The target is a halobacterial output domain-containing protein from Haloferacales.

Target sequence: MPDKPSDSLALSEEQKLVTFERHDDALFEDDLLSAFKQADQNLADQDGPMRKFIDFSAVSNLTWENPQLEVRTKVWGYPLRITSDYIIIYSAE

Starting nanobody, numbered sequentially along the chain: QVQLVESGGGLVQAGGSLRLSCGASGTSFRLYELGWYRQASGKQRELVASINPLGRTNYADSVKGRFTISRDNAKNTVYLQMNSLKPEDTAVYYCKAEDWFSDDDDVYWGQGTQVTVSS

The predicted pose of the binder on its target:
């Protein structure tokens, strides 16, 4: 099937490395770190501390009770989708 | 108030081994990138080994295959196992911790431990 033209953050299931379930009793920082650990240690292109790519205070303070809330961003070139329930990491281009 | 304390330095003959330890108080290491640096007399401080929160390690070329960095987050400790020591490894060894997540945290250094390798 031909793929649709995509925007910069449209992602396919085939690129998905991990779907990590967020924990209510954990810091977002801990969940994000755990998600990257689950997504294969061969993610070799770590370019410095994660705080250079995500404002953790800002993400933690979002109104996650809203089920339509989704954050899309990149860490070390790996696309992320963050919802109230999940952190999804995709392979880098 | 993060405090880092190194231990395990000393005098050793060439070919010998030492294990350095660095413990922390005032914080948990699990979110930190940890490293060992060394400074020989009259030289600049240089990276020896690092280990990030994901467990990925990096080593200076001069120590690859001889030194191993590891971390034990439950004990809040980072280690440097130094094997096949050479006189050129003589230096003060410093522990470093860098927070990967908080913008308010600074880089932290220990006070250093002397390693002297005699021929």
């Amino acid at each position: 099937m031909p793929d649709k033209p995509s925007d910069s953050l449209a992602l396919s299931e085939e690129q998905k490395l991990v779907t990590f379930e967020r924990h209510d009793d954990a810091l977002f920082e801990d969940d994000l770190l755990s998600a990257f650990k689950q997504a294969d240690q061969n993610l070799a292109d770590q370019d410095g501390p994660m705080r250079k790519f995500i404002d953790f205070s800002a993400v933690s303070n979002l109104t996650w009770e809203n089920p339509q809330l989704e954050v899309r961003t990149k860490v070390w070139g790996y696309p992320l989708r963050i919802t109230s329930d999940y952190i999804i990491i995709y392979s880098a281009e | 108030q993060v405090q880092l304390v190194e231990s395990g330095g000393g005098l050793v003959q060439a070919g010998g081994s030492l294990r350095l330890s660095c413990g922390a108080s005032g914080t948990s290491f699990r979110l930190y990138e940890l490293g060992w640096y060394r400074q020989a007399s009259g030289k600049q401080r240089e990276l020896v080994a690092s280990i990030n929160p994901l467990g990925r390690t990096n080593y200076a070329d001069s120590v690859k295959g001889r030194f191993t960095i590891s971390r034990d987050n439950a004990k809040n400790t980072v280690y440097l196992q130094m094997n096949s020591l050479k006189p050129e490894d003589t230096a003060v060894y410093y522990c470093k911790a860098e927070d990967w997540f908080s913008d308010d945290d600074d880089v932290y250094w220990g006070q250093g431990t002397q390693v002297t390798v005699s021929s």

All structures and binding changes described here come from computational prediction, not from laboratory measurement.

E98Q+D99N, in the nanobody's CDR3, is predicted to bind better. Glu98 lies against the target's Pro49 and forms a salt bridge with its Arg51, whereas Gln98 only grazes them. Asn99 keeps the backbone hydrogen bond that Asp99 makes to Arg51, and the binder's Asp106 picks up a salt bridge to that arginine. The contacts don't readily explain the gain, though shedding negative charge may help against an acidic target. This variant becomes the parent sequence.

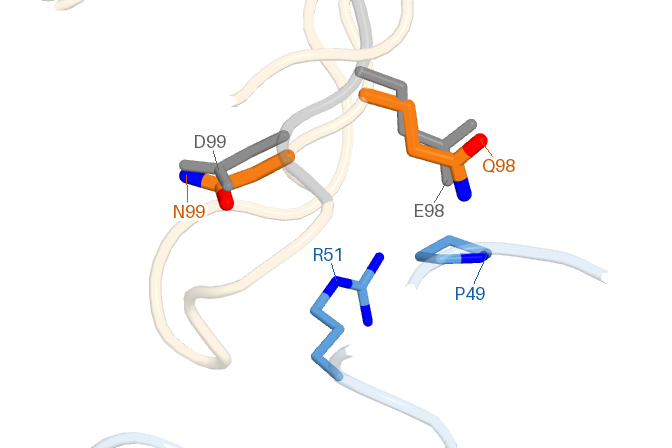
E98Q+D99N beside the target's Pro49 and Arg51, with old side chains gray, new ones orange and target residues blue. Each close-up shows one of several predicted models, with close polar atoms joined by dashes; the text counts only contacts that most of the models share.

With D103K, also in CDR3, predicted binding is improved. Asp103 hardly reaches the target's Arg51, but Lys103 rests against Arg51 and Asp55 and makes a backbone hydrogen bond to Asp55. A positive side chain plausibly suits that acidic neighbor better. The binder's Gln98 now hydrogen-bonds to Arg51 as the Asp106 salt bridge disappears, and in CDR1, Arg30 and Leu31 settle against the target's Asp30 and Glu29, respectively. The swap is carried forward.

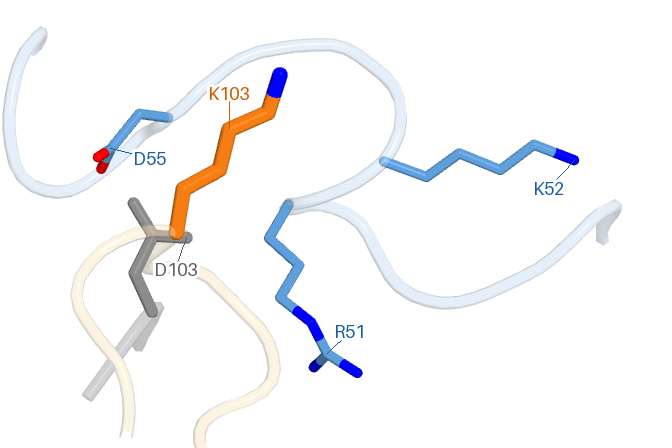
D103K with the target's Arg51, Lys52 and Asp55.

L31N+F101L ranks far lower than the parent sequence. In CDR3, Phe101 nestles among the target's Glu29, Leu32, Leu33, Met50 and Phe56, with a backbone-to-backbone hydrogen bond to Phe56. Leu101 loses that bond and both leucines, suggesting it is too small for this largely hydrophobic site. Asn31 gives up the contact with Glu29, while the binder's Arg30 loses its salt bridge to the target's Asp30 and ends up near the like-charged Lys37. Either swap could be responsible.

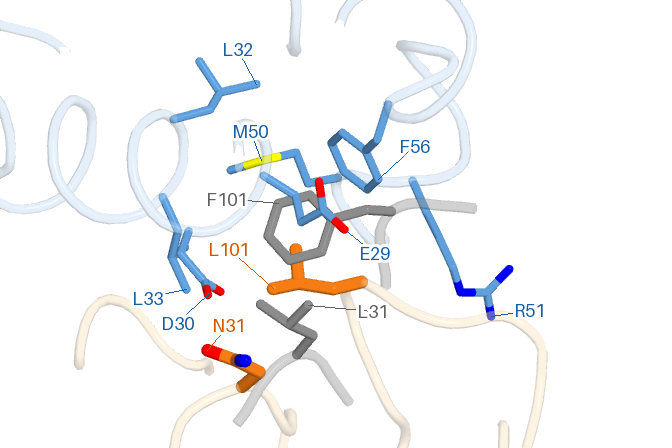
L31N+F101L with target residues including Glu29, Leu32, Leu33, Met50 and Phe56.

L31A+P53I is predicted to bind much worse, and the model cannot place it reliably on the target. In the parent sequence, Leu31 touches the target's Glu29, and Pro53 in CDR2 sits on its Leu33. Alanine may be too short to reach, while replacing proline could loosen CDR2.

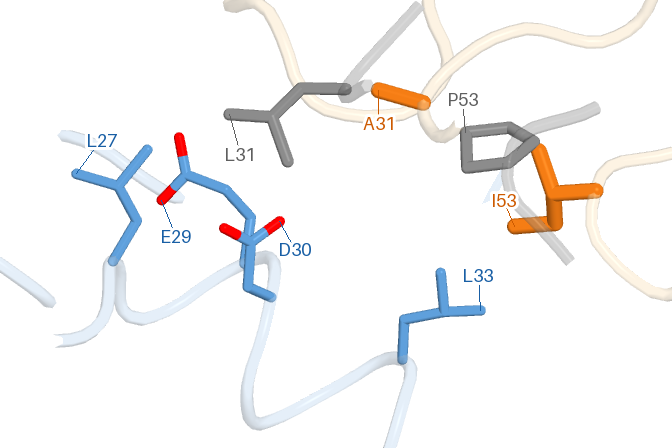
L31A+P53I near the target's Leu27, Glu29, Asp30 and Leu33.

For L31Q+L54F, predicted binding is sharply reduced. Gln31 still meets the target's Glu29. In CDR2, Leu54 contacts the target's Leu33, Lys37 and Trp76, and Phe54 extends this to Phe36, Leu43 and Met50. The contacts therefore don't account for the loss, and a larger footprint need not mean a better fit.

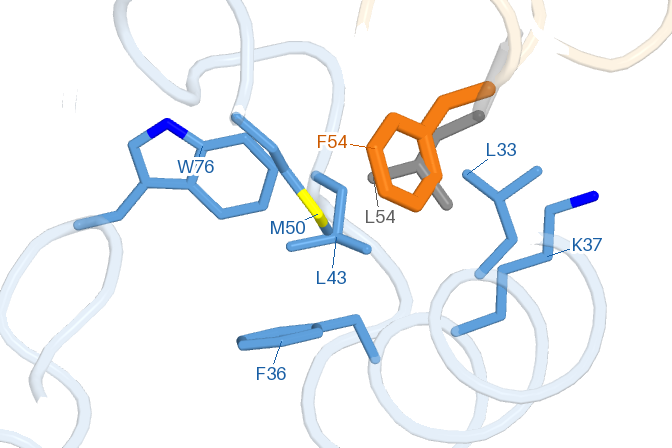
L54F among the target's Leu33, Phe36, Lys37, Leu43, Met50 and Trp76.

R30W+D105I ranks much lower and yields no trustworthy binding mode. Tryptophan cannot reproduce the salt bridge from the binder's Arg30 to the target's Asp30. Asp105 in CDR3 has no consistent target contact, so the lost charge pair is the more obvious suspect, although an effect on the loop remains possible.

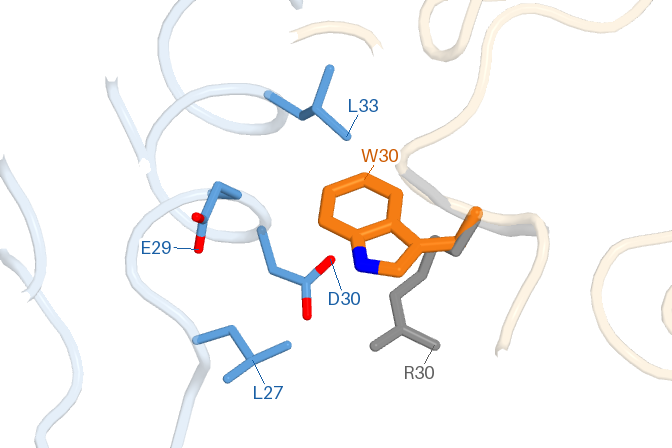
R30W, overlaid on the parent sequence's pose, near the target's Glu29, Asp30 and Leu33.

R56Y+K103Q is predicted to bind worse. Arg56 in CDR2 only brushes the target's Ala44 to Gln46, whereas Tyr56 lies against Leu43 and Ala44 and hydrogen-bonds to the backbone of Gln41 and Leu43. Gln103, however, retains little of the lysine's hold on the target's Arg51 and Asp55, and the binder's Gln98 loses Arg51 too. The losses in CDR3 appear to outweigh the additions in CDR2.

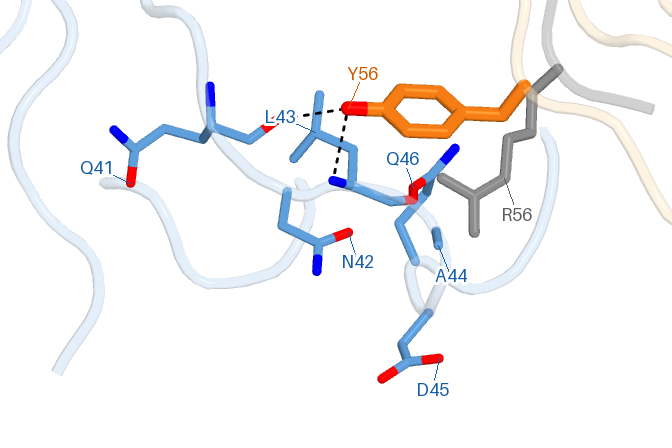
R56Y alongside the target's Gln41 through Gln46.

With R56I+F101A, predicted binding is greatly reduced, and the complex is too uncertain to read. The binder's Arg56 has little contact to lose, but alanine removes the whole ring that Phe101 sets against the target's Leu32, Leu33, Met50 and Phe56. Emptying that site is the likelier cause.

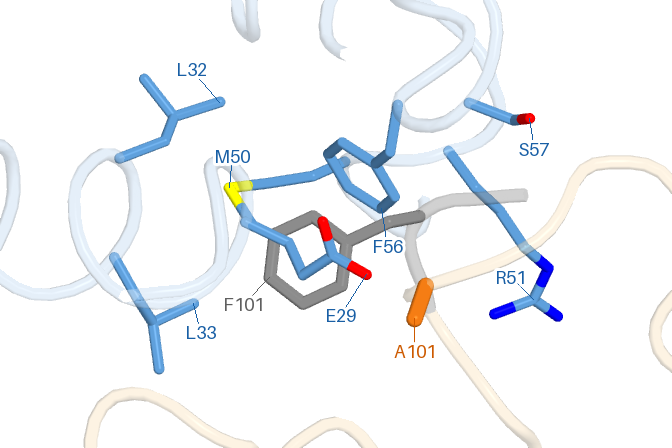
F101A with target residues including Leu32, Leu33, Met50 and Phe56.

Q98W+K103Y ranks far lower, with no dependable placement. In the parent sequence, Gln98 hydrogen-bonds to the target's Arg51, and Lys103 lies against Arg51 and Asp55. Bulky rings replacing both flexible polar side chains may crowd this charged surface.

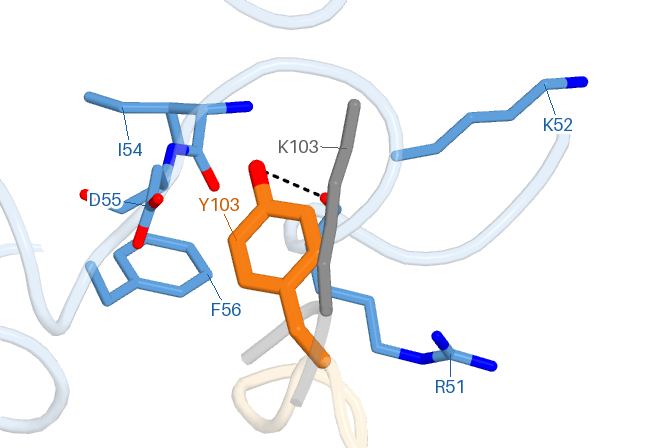
K103Y near the target's Arg51, Lys52, Ile54, Asp55 and Phe56.

R30K+L31I leaves predicted binding essentially unchanged. Lys30 still touches the target's Asp30, though without the salt bridge, and Ile31 meets its Glu29 as leucine does. Keeping a positive charge and an aliphatic side chain seems sufficient here, so that particular salt bridge may be dispensable. The parent sequence stays as it is.

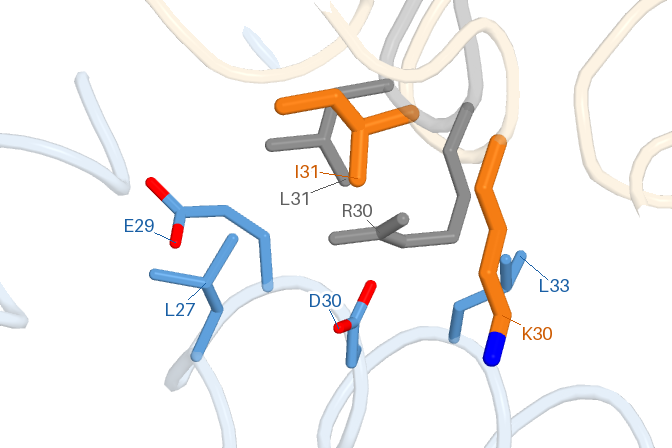
R30K+L31I beside the target's Leu27, Glu29, Asp30 and Leu33.

L54I+F101Y is predicted to bind far worse, and no convincing complex emerges. Both swaps look conservative, but both alter hydrophobic contacts around the target's Leu33. Isoleucine branches closer to the backbone than Leu54 does, and tyrosine adds a hydroxyl to a ring surrounded by mostly nonpolar side chains. Either could spoil a close fit.

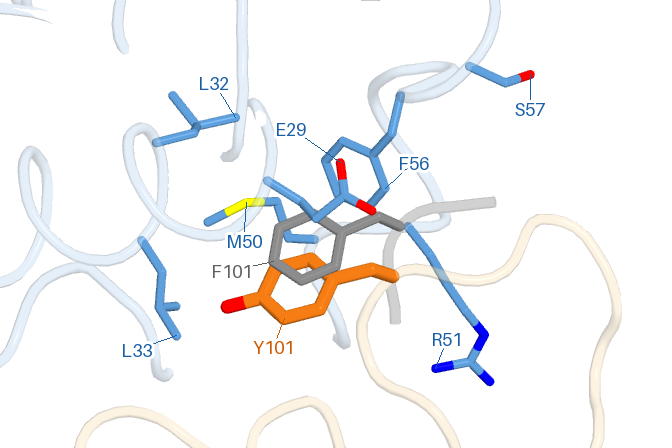
F101Y with target residues including Glu29, Leu32, Leu33, Met50 and Phe56.

R56Y+Q98L ranks about level with the parent sequence and is not kept. Tyr56 again hydrogen-bonds to the backbone of the target's Gln41 and Leu43. Leu98 trades the hydrogen bond with the target's Arg51 for contact with Pro49, and the binder's Asp106 regains its salt bridge to Arg51, while Phe101 loses its backbone bond to the target's Phe56. Gains and losses may cancel. Since Tyr56 is tolerated here, K103Q looks the likelier cause of the drop with R56Y+K103Q.

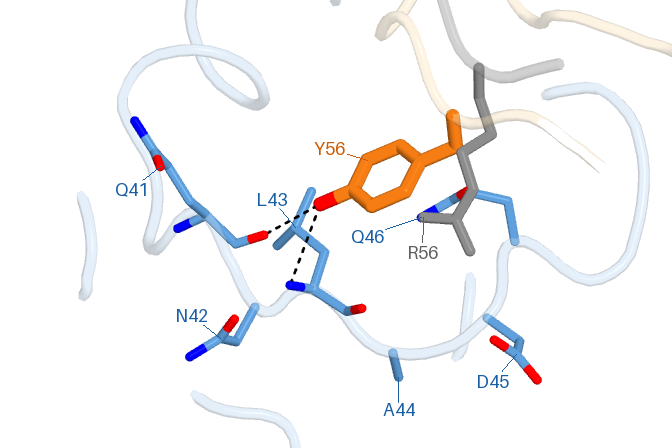
R56Y with the target's Gln41, Leu43, Gln46 and their neighbors.

For R30Q+R56M, predicted binding is much reduced, and the nanobody's position is uncertain. Gln30 offers no charge to pair with the target's Asp30, and methionine replaces an arginine that makes only glancing contact. Together they remove two positive charges facing an acidic protein, which may explain the result.

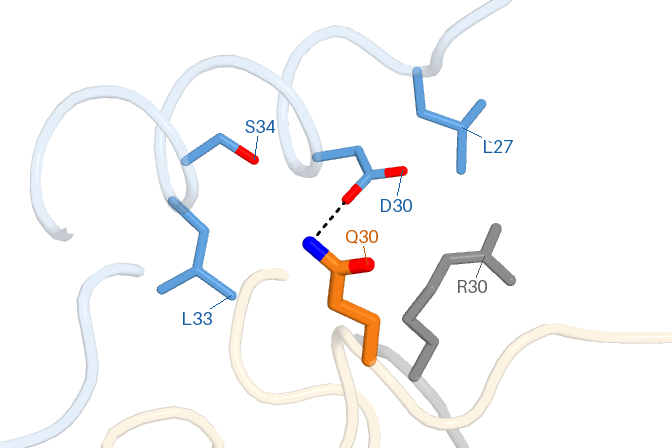
R30Q near the target's Leu27, Asp30, Leu33 and Ser34.

L54V+Q98P ranks much lower and has no reliable docking arrangement. Valine is shorter than Leu54 and may fall short of the target's Leu33, Lys37 and Trp76. Proline gives up the hydrogen bond from Gln98 to the target's Arg51 and constrains the start of CDR3. Their effects cannot be separated.

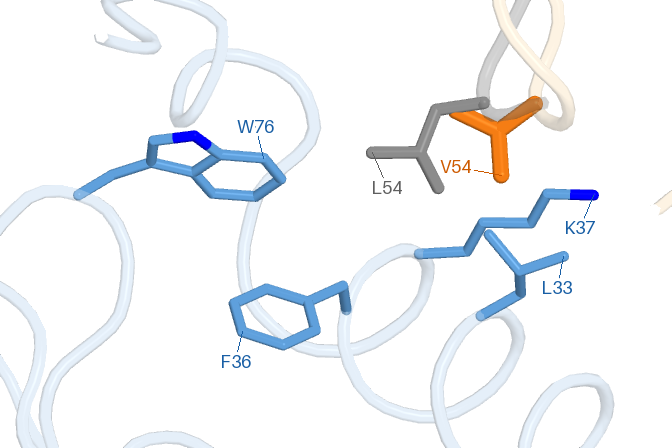
L54V, overlaid on the parent sequence's pose, with the target's Leu33, Phe36, Lys37 and Trp76.

N99Y+F101E is predicted to bind much worse, again without a credible complex. Asn99 bonds to the target's Arg51 through its backbone, which tyrosine could in principle also do. Glu101, however, would put a negative charge into the ring's hydrophobic site, next to the target's Glu29, making it the more probable liability.

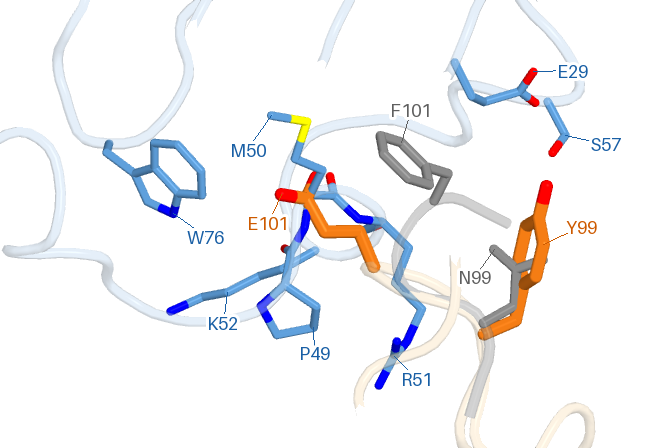
N99Y+F101E, overlaid on the parent sequence's pose, near target residues including Glu29, Met50 and Arg51.

D106Y ranks lower. Neither aspartate nor tyrosine at this CDR3 position contacts the target consistently, so the contacts offer no direct explanation. Asp106 does pair with the target's Arg51 in some other variants, and it may help through electrostatics or the shape of the loop.

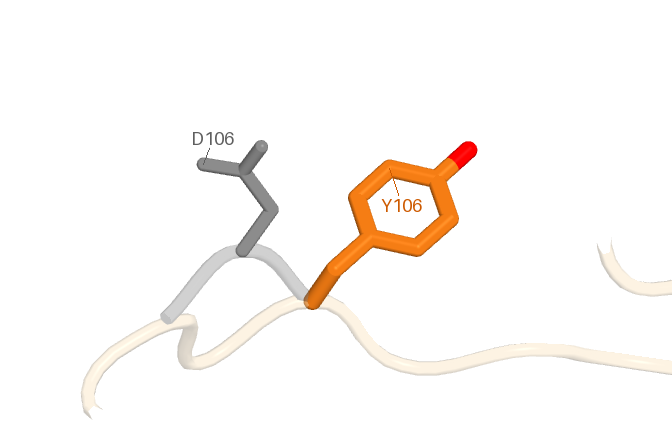
D106Y, with no target residue close enough to be drawn.

With N99Y+W100E, predicted binding is improved. Tyr99 preserves the backbone hydrogen bond to the target's Arg51. Trp100 in CDR3 touches the target's Leu33, Pro49, Met50 and Trp76, with backbone bonds to Met50 and Arg51. Glu100 gives up Leu33 and Trp76 but stays against Pro49 and Met50, hydrogen-bonding to the backbone of Met50 and Arg51. The binder's Leu54 gains the target's Phe36, and Ser102 bonds to its Asp55, although Lys103 slips off Asp55 and Asp104 comes near that like charge.

Removing the large indole may let the loops settle better, but neither swap is tested alone. Tyr99 is evidently tolerable, which points further toward Glu101 as the problem in N99Y+F101E. This variant becomes the parent sequence.

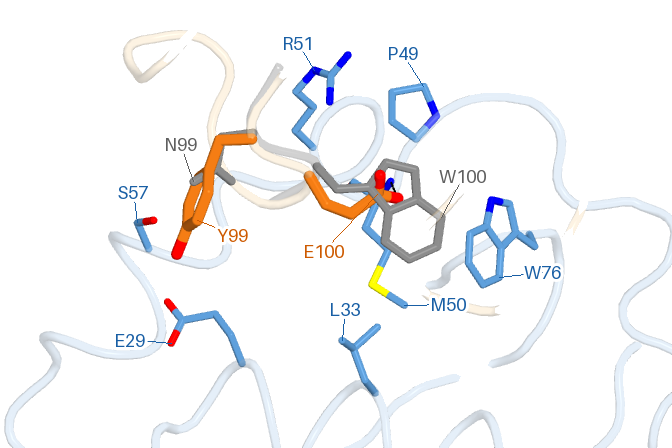
N99Y+W100E with target residues including Leu33, Pro49, Met50, Arg51 and Trp76.

L54E+K103Q is predicted to bind far worse, with no well-defined position on the target. Leu54 now sits among the target's Leu33, Phe36, Lys37 and Trp76, and a carboxylate probably suits that mostly hydrophobic patch poorly despite the lysine. Lys103 only skims the target's Arg51 by now, but losing its charge may also contribute.

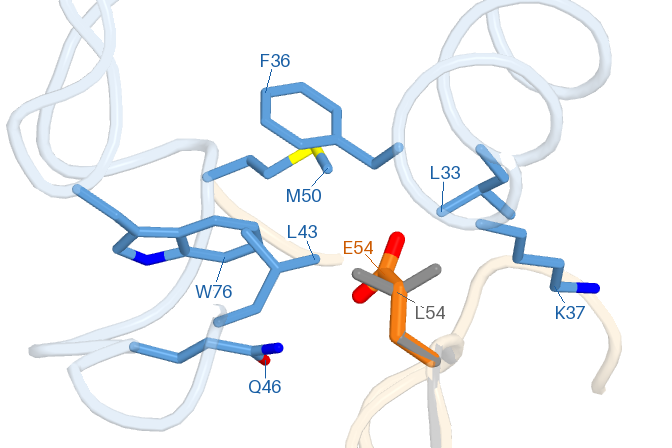
L54E, overlaid on the parent sequence's pose, near target residues including Leu33, Phe36, Lys37 and Trp76.

The best design overall carries E98Q+D99Y+W100E+D103K relative to the start, all in CDR3. It ranks far higher than the starting nanobody, and its predicted interface is moderately confident.

Final sequence: QVQLVESGGGLVQAGGSLRLSCGASGTSFRLYELGWYRQASGKQRELVASINPLGRTNYADSVKGRFTISRDNAKNTVYLQMNSLKPEDTAVYYCKAQYEFSKDDDVYWGQGTQVTVSS

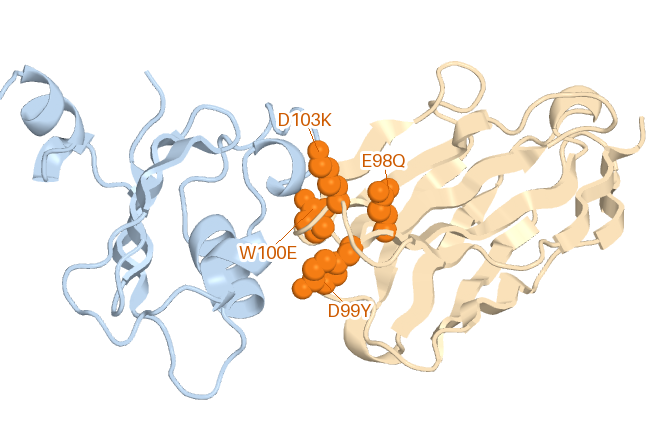
The whole final complex, with the target pale blue, the binder pale orange and side chains that differ from the start as orange spheres.

The predictions favor a binder that fills the target's hydrophobic surface with closely fitting side chains: Phe101 against Leu32, Leu33, Met50 and Phe56, Leu54 against Leu33, Phe36, Lys37 and Trp76, and Pro53 on Leu33. Every variant altering one of these binder positions ranks far lower, though always with a second swap present. In CDR1, the preference appears to be arginine or lysine at 30, facing the target's Asp30, and leucine or isoleucine at 31, facing its Glu29.

Around the target's Met50 and Arg51, backbone hydrogen bonds from binder positions 99 and 100 persist through quite different side chains, and Tyr99 with Glu100 is the best-ranked pairing. Gln98 hydrogen-bonds to Arg51, with leucine apparently tolerated, and in the final model the binder's Glu33 adds a salt bridge to the same arginine. Lysine is favored over aspartate at 103, near the target's Asp55, and Asp106 is worth keeping over tyrosine. Binder position 56 can accommodate tyrosine, with no demonstrated benefit.

The predictions argue against shrinking Phe101 or making it polar, reshaping or charging Leu54, removing the positive charge at 30 or 103, and placing tryptophan or proline at 98. Nor do they reward extra contacts as such, since variants that add them can rank lower while one that gives up a tryptophan ranks higher.